Researcher: The target is the PIN domain nuclease of a Pseudomonadota toxin-antitoxin system: MRLLLDTHCFLWLNGQPEKLGAVSLNACRNPENPLFLSLISLWEIQIKHQLGKLDLKVPWQQMLNVQQAQNDLRILPVSLTHIVQLGQLPMHHGDPFDRMLIAQAQFEGMALVTADAAMGPYDVEVIW

The starting antibody Fv, numbered sequentially along each chain, is: VH: EVQLVESGGGVVQPGRSLRLSCAASGFTFSNYYMHWVRQAPGKGPEWVAVIFGNVPILHSADSVKGRFTISRDNSFNTLYLQMNSLGPEDTAVYYCARPKVPPGKSGSPNNLEFWGQGTLVTVSS VL: QSVLTQPPSVSGAPGQRVTISCTGSSSNIGAGDYVHWYQQLPGRAPKLLIFDNKKRPSGVPDRFSGSKSGTSASLAITGLQTEDEAYYYCQSRDFELDVLVFGGGTKVTVL

Folding the sequences together gives this model.
Amino acid sequence: MRLLLDTHCFLWLNGQPEKLGAVSLNACRNPENPLFLSLISLWEIQIKHQLGKLDLKVPWQQMLNVQQAQNDLRILPVSLTHIVQLGQLPMHHGDPFDRMLIAQAQFEGMALVTADAAMGPYDVEVIW
Amino acid sequence: EVQLVESGGGVVQPGRSLRLSCAASGFTFSNYYMHWVRQAPGKGPEWVAVIFGNVPILHSADSVKGRFTISRDNSFNTLYLQMNSLGPEDTAVYYCARPKVPPGKSGSPNNLEFWGQGTLVTVSS
Amino acid sequence: QSVLTQPPSVSGAPGQRVTISCTGSSSNIGAGDYVHWYQQLPGRAPKLLIFDNKKRPSGVPDRFSGSKSGTSASLAITGLQTEDEAYYYCQSRDFELDVLVFGGGTKVTVL
């Protein structure tokens, strides 16, 4: 099963893995489940860090390198097809970063790793 | 029963245009990404274009960019391919194709489970 | 001109095992994308044989199996039968090109 991390789950995996819970953590560490992080999540992290709204104990580039080595984490780029899929997405909530992740997961056939109940109305598989 | 039936192929001279149609039945047409794929004689398939909804969502193969336009009419369950400035390299059987699943929980929509019988386009002088 | 590379042909006697390789790159198979396989009988459209690396659609015999590792994938046919004589194509999605990409095809000949 291909897994797409939400932004908080990526940060927790690096620093606070106990916050993922046993199901999510076991899924992320299973080599049968290719693990992905969207460029959208890295963009969100960069913005929040520059605004002083996210304190990073190490640079996010180092967090990425660690997860690539430990869990074979792969970066999911943003494509035209993801943007078109976003246009088909129902308006259940307004967070543009979450909506792009949902659209990417739908198009790619990935499961979202997220604790956010706001994902429930969407036609996307959620691991938690 | 899912059915896809292509039409509009034929023999044309270089530089001319041709419009292909694909009649779809047996499924909710508007829910699916639809594709055109072509196969030149003795070659493997070549993906041409994809559409979802009424907006073209893709890059075409470099060989068809700016010349071919995919479109659909969901009211008539019909997919189209407008082919302009045809050359001999465009000679192929043209297939319309549908993924196994729509985008969502059911898995990846990036395979092609259903294919029509194809329509032959021959570009010769 | 295929993005995915396949051998042009393989052959085997009835009852034998044959394998067909499919080699991609870091932008398609190596990026963690699925590999799909198609069988094409002469004069027919391609037919989906394996999807999502190893899953079989209804009606496909279990002697067909798929696998994937790194930038490559493989289709195996065990218990080779005369009706398996066909062309076989692999397919993936390329994240950089943002398109579906196919192999050039492998003819399986049953001796």

Modeller: Every structure and binding outcome here is predicted by computation rather than measured.

Researcher: Does the first trial, combining VH F52→S and I57→L with VL G32→S and F95→V, hold the target more tightly?

Modeller: Seemingly not; its predicted grip loosens greatly, with no reliable pose. Originally, VH F52 and I57 rest against target Q88 and V84, VL F95 lies on target L76 and E108, and VL G32 hardly makes contact. Shrinking both phenylalanines may cost packing, but no substitution can be blamed individually.

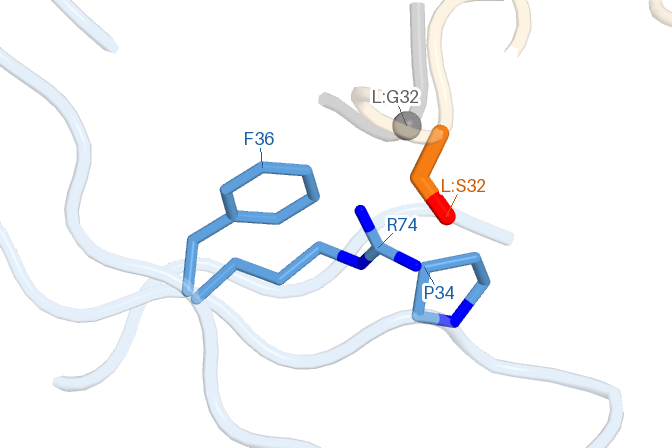
VL G32→S near target P34, F36 and R74, with the old side chain gray, the new orange and target residues blue. These views use one predicted model apiece and draw its polar contacts as dashes; only those that persist from model to model count as bonds in the text.

Researcher: How would VH S106→W change engagement?

Modeller: Predicted engagement is far weaker. This CDR-H3 serine has no stable target contact, and the tryptophan variant finds no dependable pose, so the contacts leave the loss unexplained.

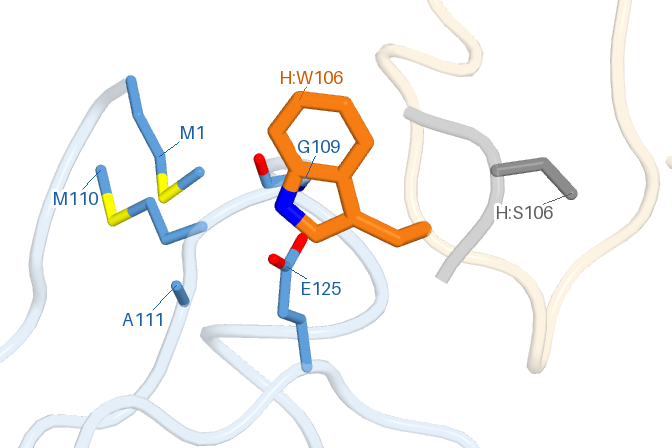
VH S106→W overlaid on the parent's pose, near target M1, G109, M110, A111 and E125.

Researcher: Would VH F52→N disrupt binding?

Modeller: Yes, binding is predicted to suffer. The CDR-H2 phenylalanine leans on target Q88, whereas the asparagine variant cannot be placed with confidence. A small polar amide probably covers this helix poorly.

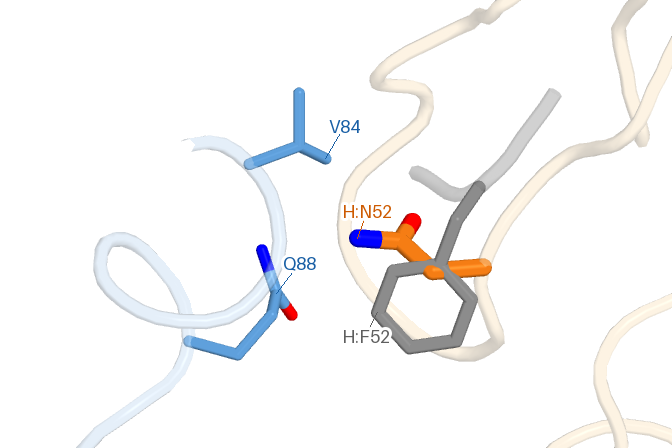
VH F52→N with target V84 and Q88.

Researcher: Does VH P109→K give a tighter hold?

Modeller: Seemingly yes, in the prediction. Proline simply packs against target F107. Lysine keeps that contact and adds hydrogen bonds to the backbones of target Q106 and F107. Unlike proline, it has a backbone NH to donate, which may help anchor CDR-H3. VH G107 and P103 also gain backbone hydrogen bonds, to target Q106 and Q85 respectively, although VH K105 leaves target D123 and V124. This becomes the parent sequence.

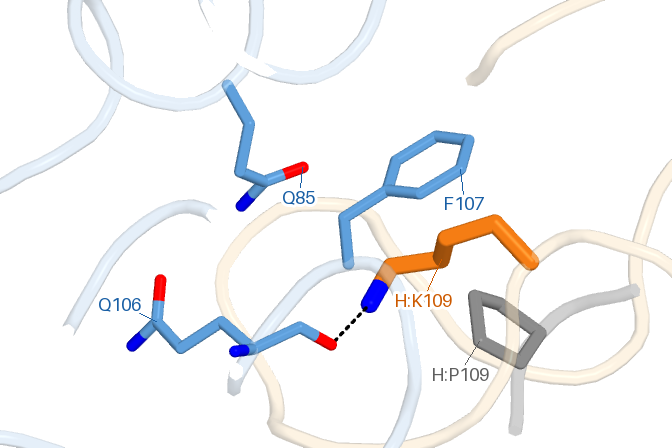
VH P109→K with target Q85, Q106 and F107.

Researcher: What would VH G104→A do to engagement?

Modeller: It weakens modelled engagement. Both residues only graze target Q106 and D123, so the contacts don't explain why.

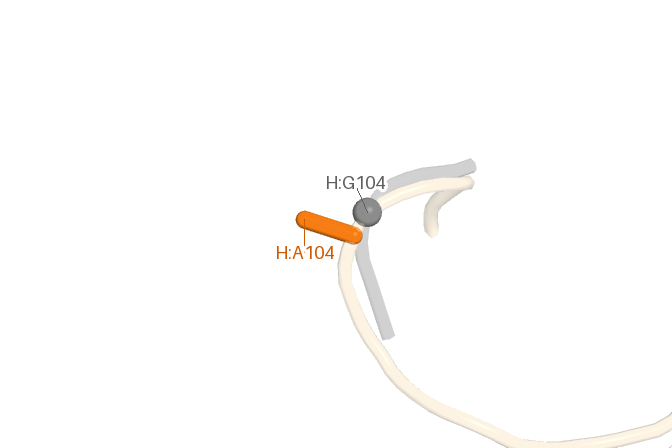
VH G104→A, with no target residue close enough to draw.

Researcher: Would VH P103→A disrupt binding?

Modeller: No, it enhances predicted binding and is carried forward. Both residues hydrogen-bond to target Q85 through their backbone. The only addition is VL R93 approaching the like-charged target R2, hardly an advantage. Removing the proline ring may let CDR-H3 settle more comfortably, though the contacts don't show that.

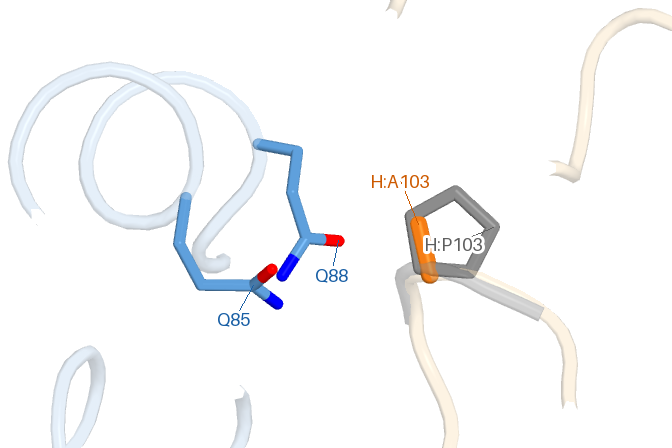
VH P103→A with target Q85 and Q88.

Researcher: Do VH L58→A and S106→R, with VL Y34→K and R93→P, tighten the hold?

Modeller: Seemingly not; the predicted grip is far looser, and the pose is uncertain. In the parent sequence, VH L58 brushes target L80, the VH S106 backbone bonds to target D123, VL Y34 packs against target R2, and VL R93 pairs with target E108. Removing that salt bridge or placing lysine beside arginine could each hurt, but their effects are inseparable here.

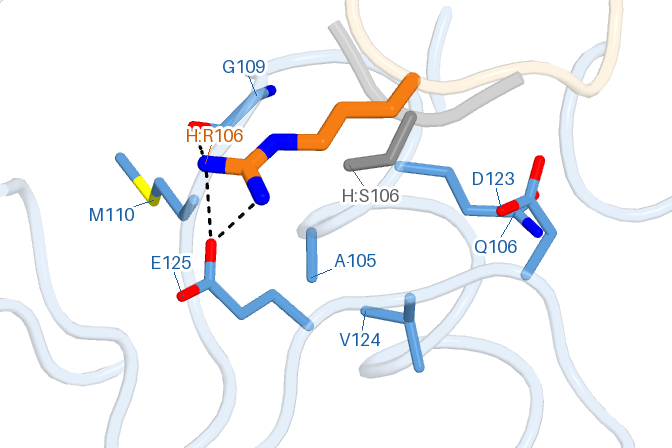
VH S106→R with target A105, Q106, G109, M110 and D123 to E125.

Researcher: How would VL G30→F change engagement?

Modeller: Predicted engagement weakens. This CDR-L1 glycine makes a backbone hydrogen bond to target R74, while phenylalanine finds no lasting contact. The bond between VH S106 and target D123 also disappears. The ring may displace the loop without offering anything in return.

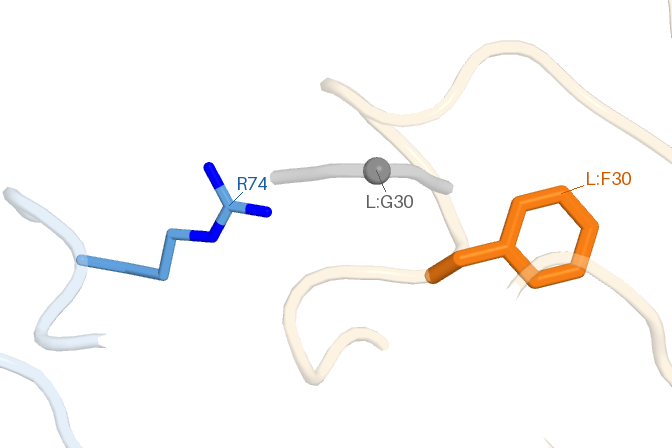
VL G30→F with target R74.

Researcher: Would VH S106→W disrupt binding in the current parent sequence?

Modeller: No, this time it enhances predicted binding, and it is kept. Serine offers only its backbone bond to target D123. Tryptophan retains that, hydrogen-bonds to the backbones of target A105 and M110, and spreads across target G109, M110, D123, V124 and E125. VL Y34 also gains a bond to the target G109 backbone. A broad ring with a hydrogen-bond donor seems to suit this patch. The same substitution fared badly before VH K109 and A103 arrived, so they may position the loop to accommodate it.

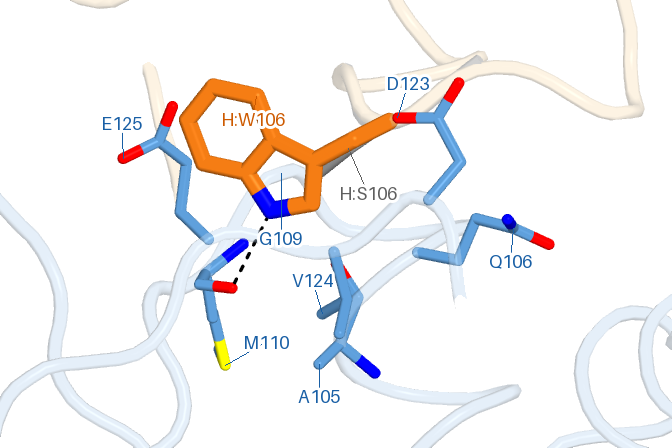
VH S106→W with target A105, Q106, G109, M110 and D123 to E125.

Researcher: Does the VH F52→M variant hold on more tightly?

Modeller: Seemingly not; its predicted grip stays similar, so phenylalanine remains. The ring now covers target V84 and Q88, and methionine keeps only V84. Meanwhile, VH A103 picks up target Q88 and VH K105 forms a salt bridge with target D123, perhaps compensating. Given the asparagine result, hydrophobic bulk may matter more than aromaticity.

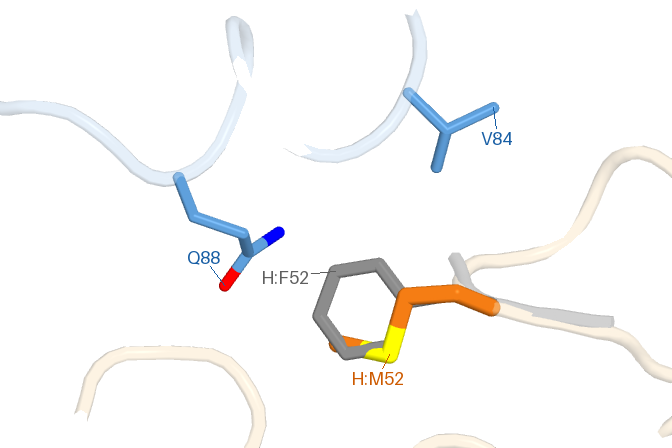
VH F52→M with target V84 and Q88.

Researcher: How would VH W106→A, with VL G30→V, Y34→I and F95→S, change engagement?

Modeller: Modelled engagement drops sharply. VH A106 keeps only packing against target D123 and V124, losing tryptophan's hydrogen bonds. VL I34 still meets target R2 but lacks the bond to G109, VL S95 gives up packing on target L76 and P77, and VL V30 finds no stable partner. VL D33 also loses its salt bridge to target R2. Despite a few gains elsewhere, these losses together probably explain the drop.

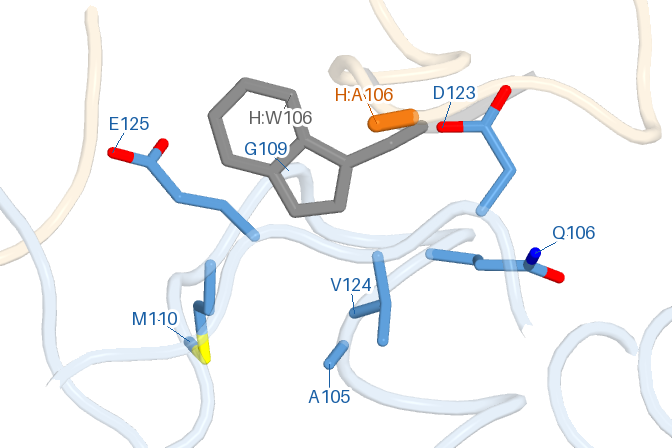
VH W106→A with target A105, Q106, G109, M110 and D123 to E125.

Researcher: Would VH Y33→W, with VL G30→D, A31→M and Y34→H, disrupt binding?

Modeller: No, predicted binding improves, and all four enter the parent sequence. In CDR-H1, W33 preserves tyrosine's hydrogen bond to target Q85 and its packing on V84 and F107, while extending over T81 and Q85. VL positions 30 and 31 previously only skimmed the target. Now both bond to target R74 through their backbones, VL D30 adds a salt bridge to it, and VL M31 lies against target F36. VL H34 trades the bond to target G109 for one to R2. Each looks chemically suitable, but the credit belongs to the set.

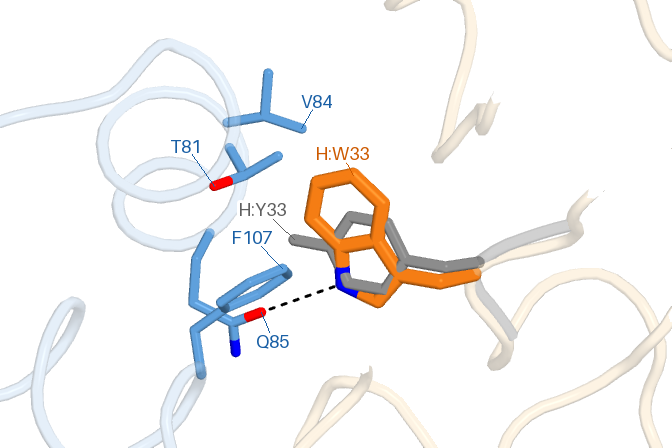
VH Y33→W with target T81, V84, Q85 and F107.

Researcher: Does the reversal VH A103→P tighten the hold?

Modeller: Seemingly not; the predicted grip loosens. Alanine's backbone bond to target Q85 disappears, as does VH W33's packing on that glutamine. Proline managed this bond earlier, so its rigidity probably hinders the loop's fit rather than forbidding the bond.

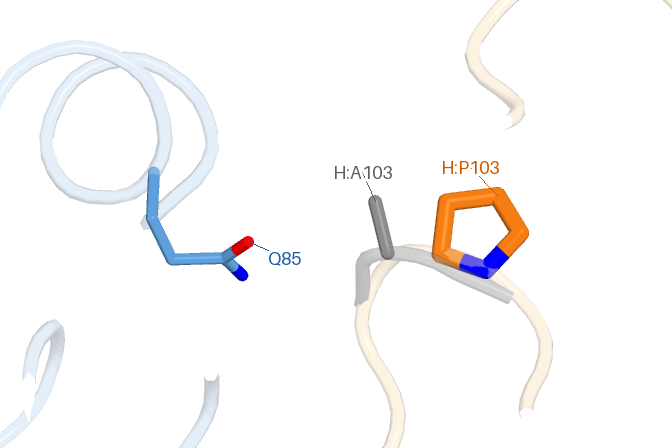
VH A103→P with target Q85.

Researcher: How would VL D33→R affect engagement?

Modeller: It weakens predicted engagement. Aspartate forms a salt bridge with target R2, despite sitting near the acidic target E108. Arginine loses that bridge and approaches target R74, another positive charge, while nearby packing reshuffles. CDR-L1 apparently faces a surface that prefers an acid.

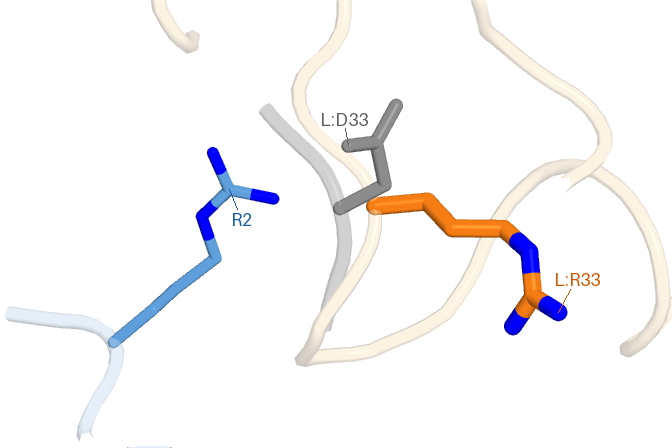
VL D33→R with target R2.

Researcher: Would VH G104→N disrupt binding?

Modeller: No, predicted binding looks undisturbed, and glycine stays. Both make the backbone hydrogen bond to target Q106 now present here. Alanine fared worse in an earlier parent sequence, but glycine is apparently not essential in this one.

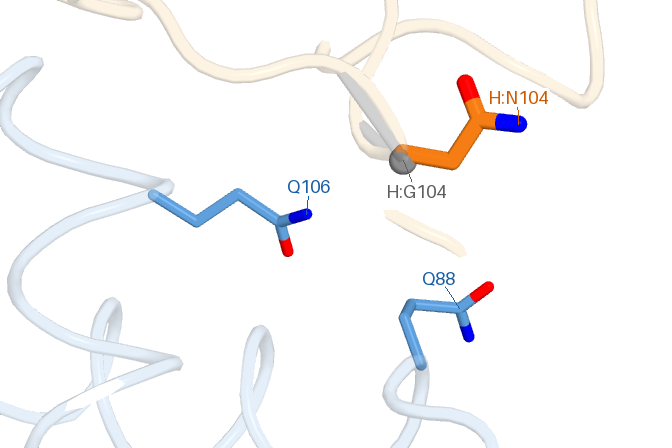
VH G104→N with target Q88 and Q106.

Researcher: Which design comes out best overall?

Modeller: The one carrying VH Y33→W, P103→A, S106→W and P109→K, with VL G30→D, A31→M and Y34→H. Its modelled interface is confident, and it is predicted to bind far better than the start: VH: EVQLVESGGGVVQPGRSLRLSCAASGFTFSNYWMHWVRQAPGKGPEWVAVIFGNVPILHSADSVKGRFTISRDNSFNTLYLQMNSLGPEDTAVYYCARPKVPAGKWGSKNNLEFWGQGTLVTVSS VL: QSVLTQPPSVSGAPGQRVTISCTGSSSNIDMGDHVHWYQQLPGRAPKLLIFDNKKRPSGVPDRFSGSKSGTSASLAITGLQTEDEAYYYCQSRDFELDVLVFGGGTKVTVL

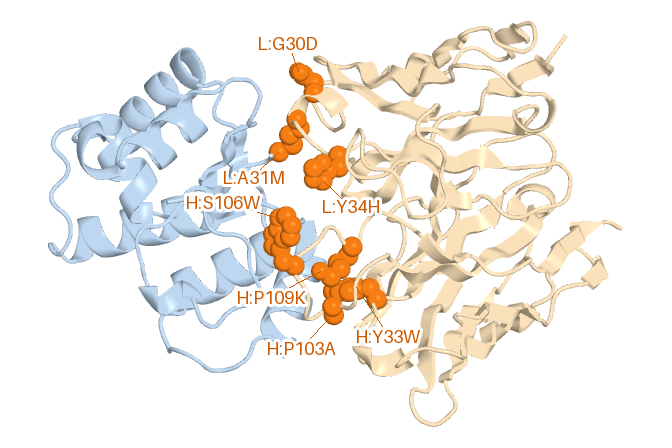
The final complex, with the target pale blue, the binder pale orange and side chains differing from the start as orange spheres.

Researcher: What does this target want from a binder?

Modeller: The predictions favor a CDR-H3 that hydrogen-bonds to target Q85, Q106 and F107, with alanine at VH 103 and lysine at VH 109. With those present, tryptophan at VH 106 covers target G109, M110 and D123 to E125. The helix around target V84 suits large hydrophobic side chains at VH 33 and 52.

Target R2 and R74 favor acids at VL 33 and, on evidence from a combined trial, VL 30. Alongside them, the best design sets VL H34 against target R2, VL M31 against F36, VL R93 against E108, and VL F95 against L76 and P77.

The predictions disfavor proline at VH 103 or 109, a small polar residue at VH 52, phenylalanine at VL 30, positive charge at VL 33, and shrinking several aromatic contacts at once.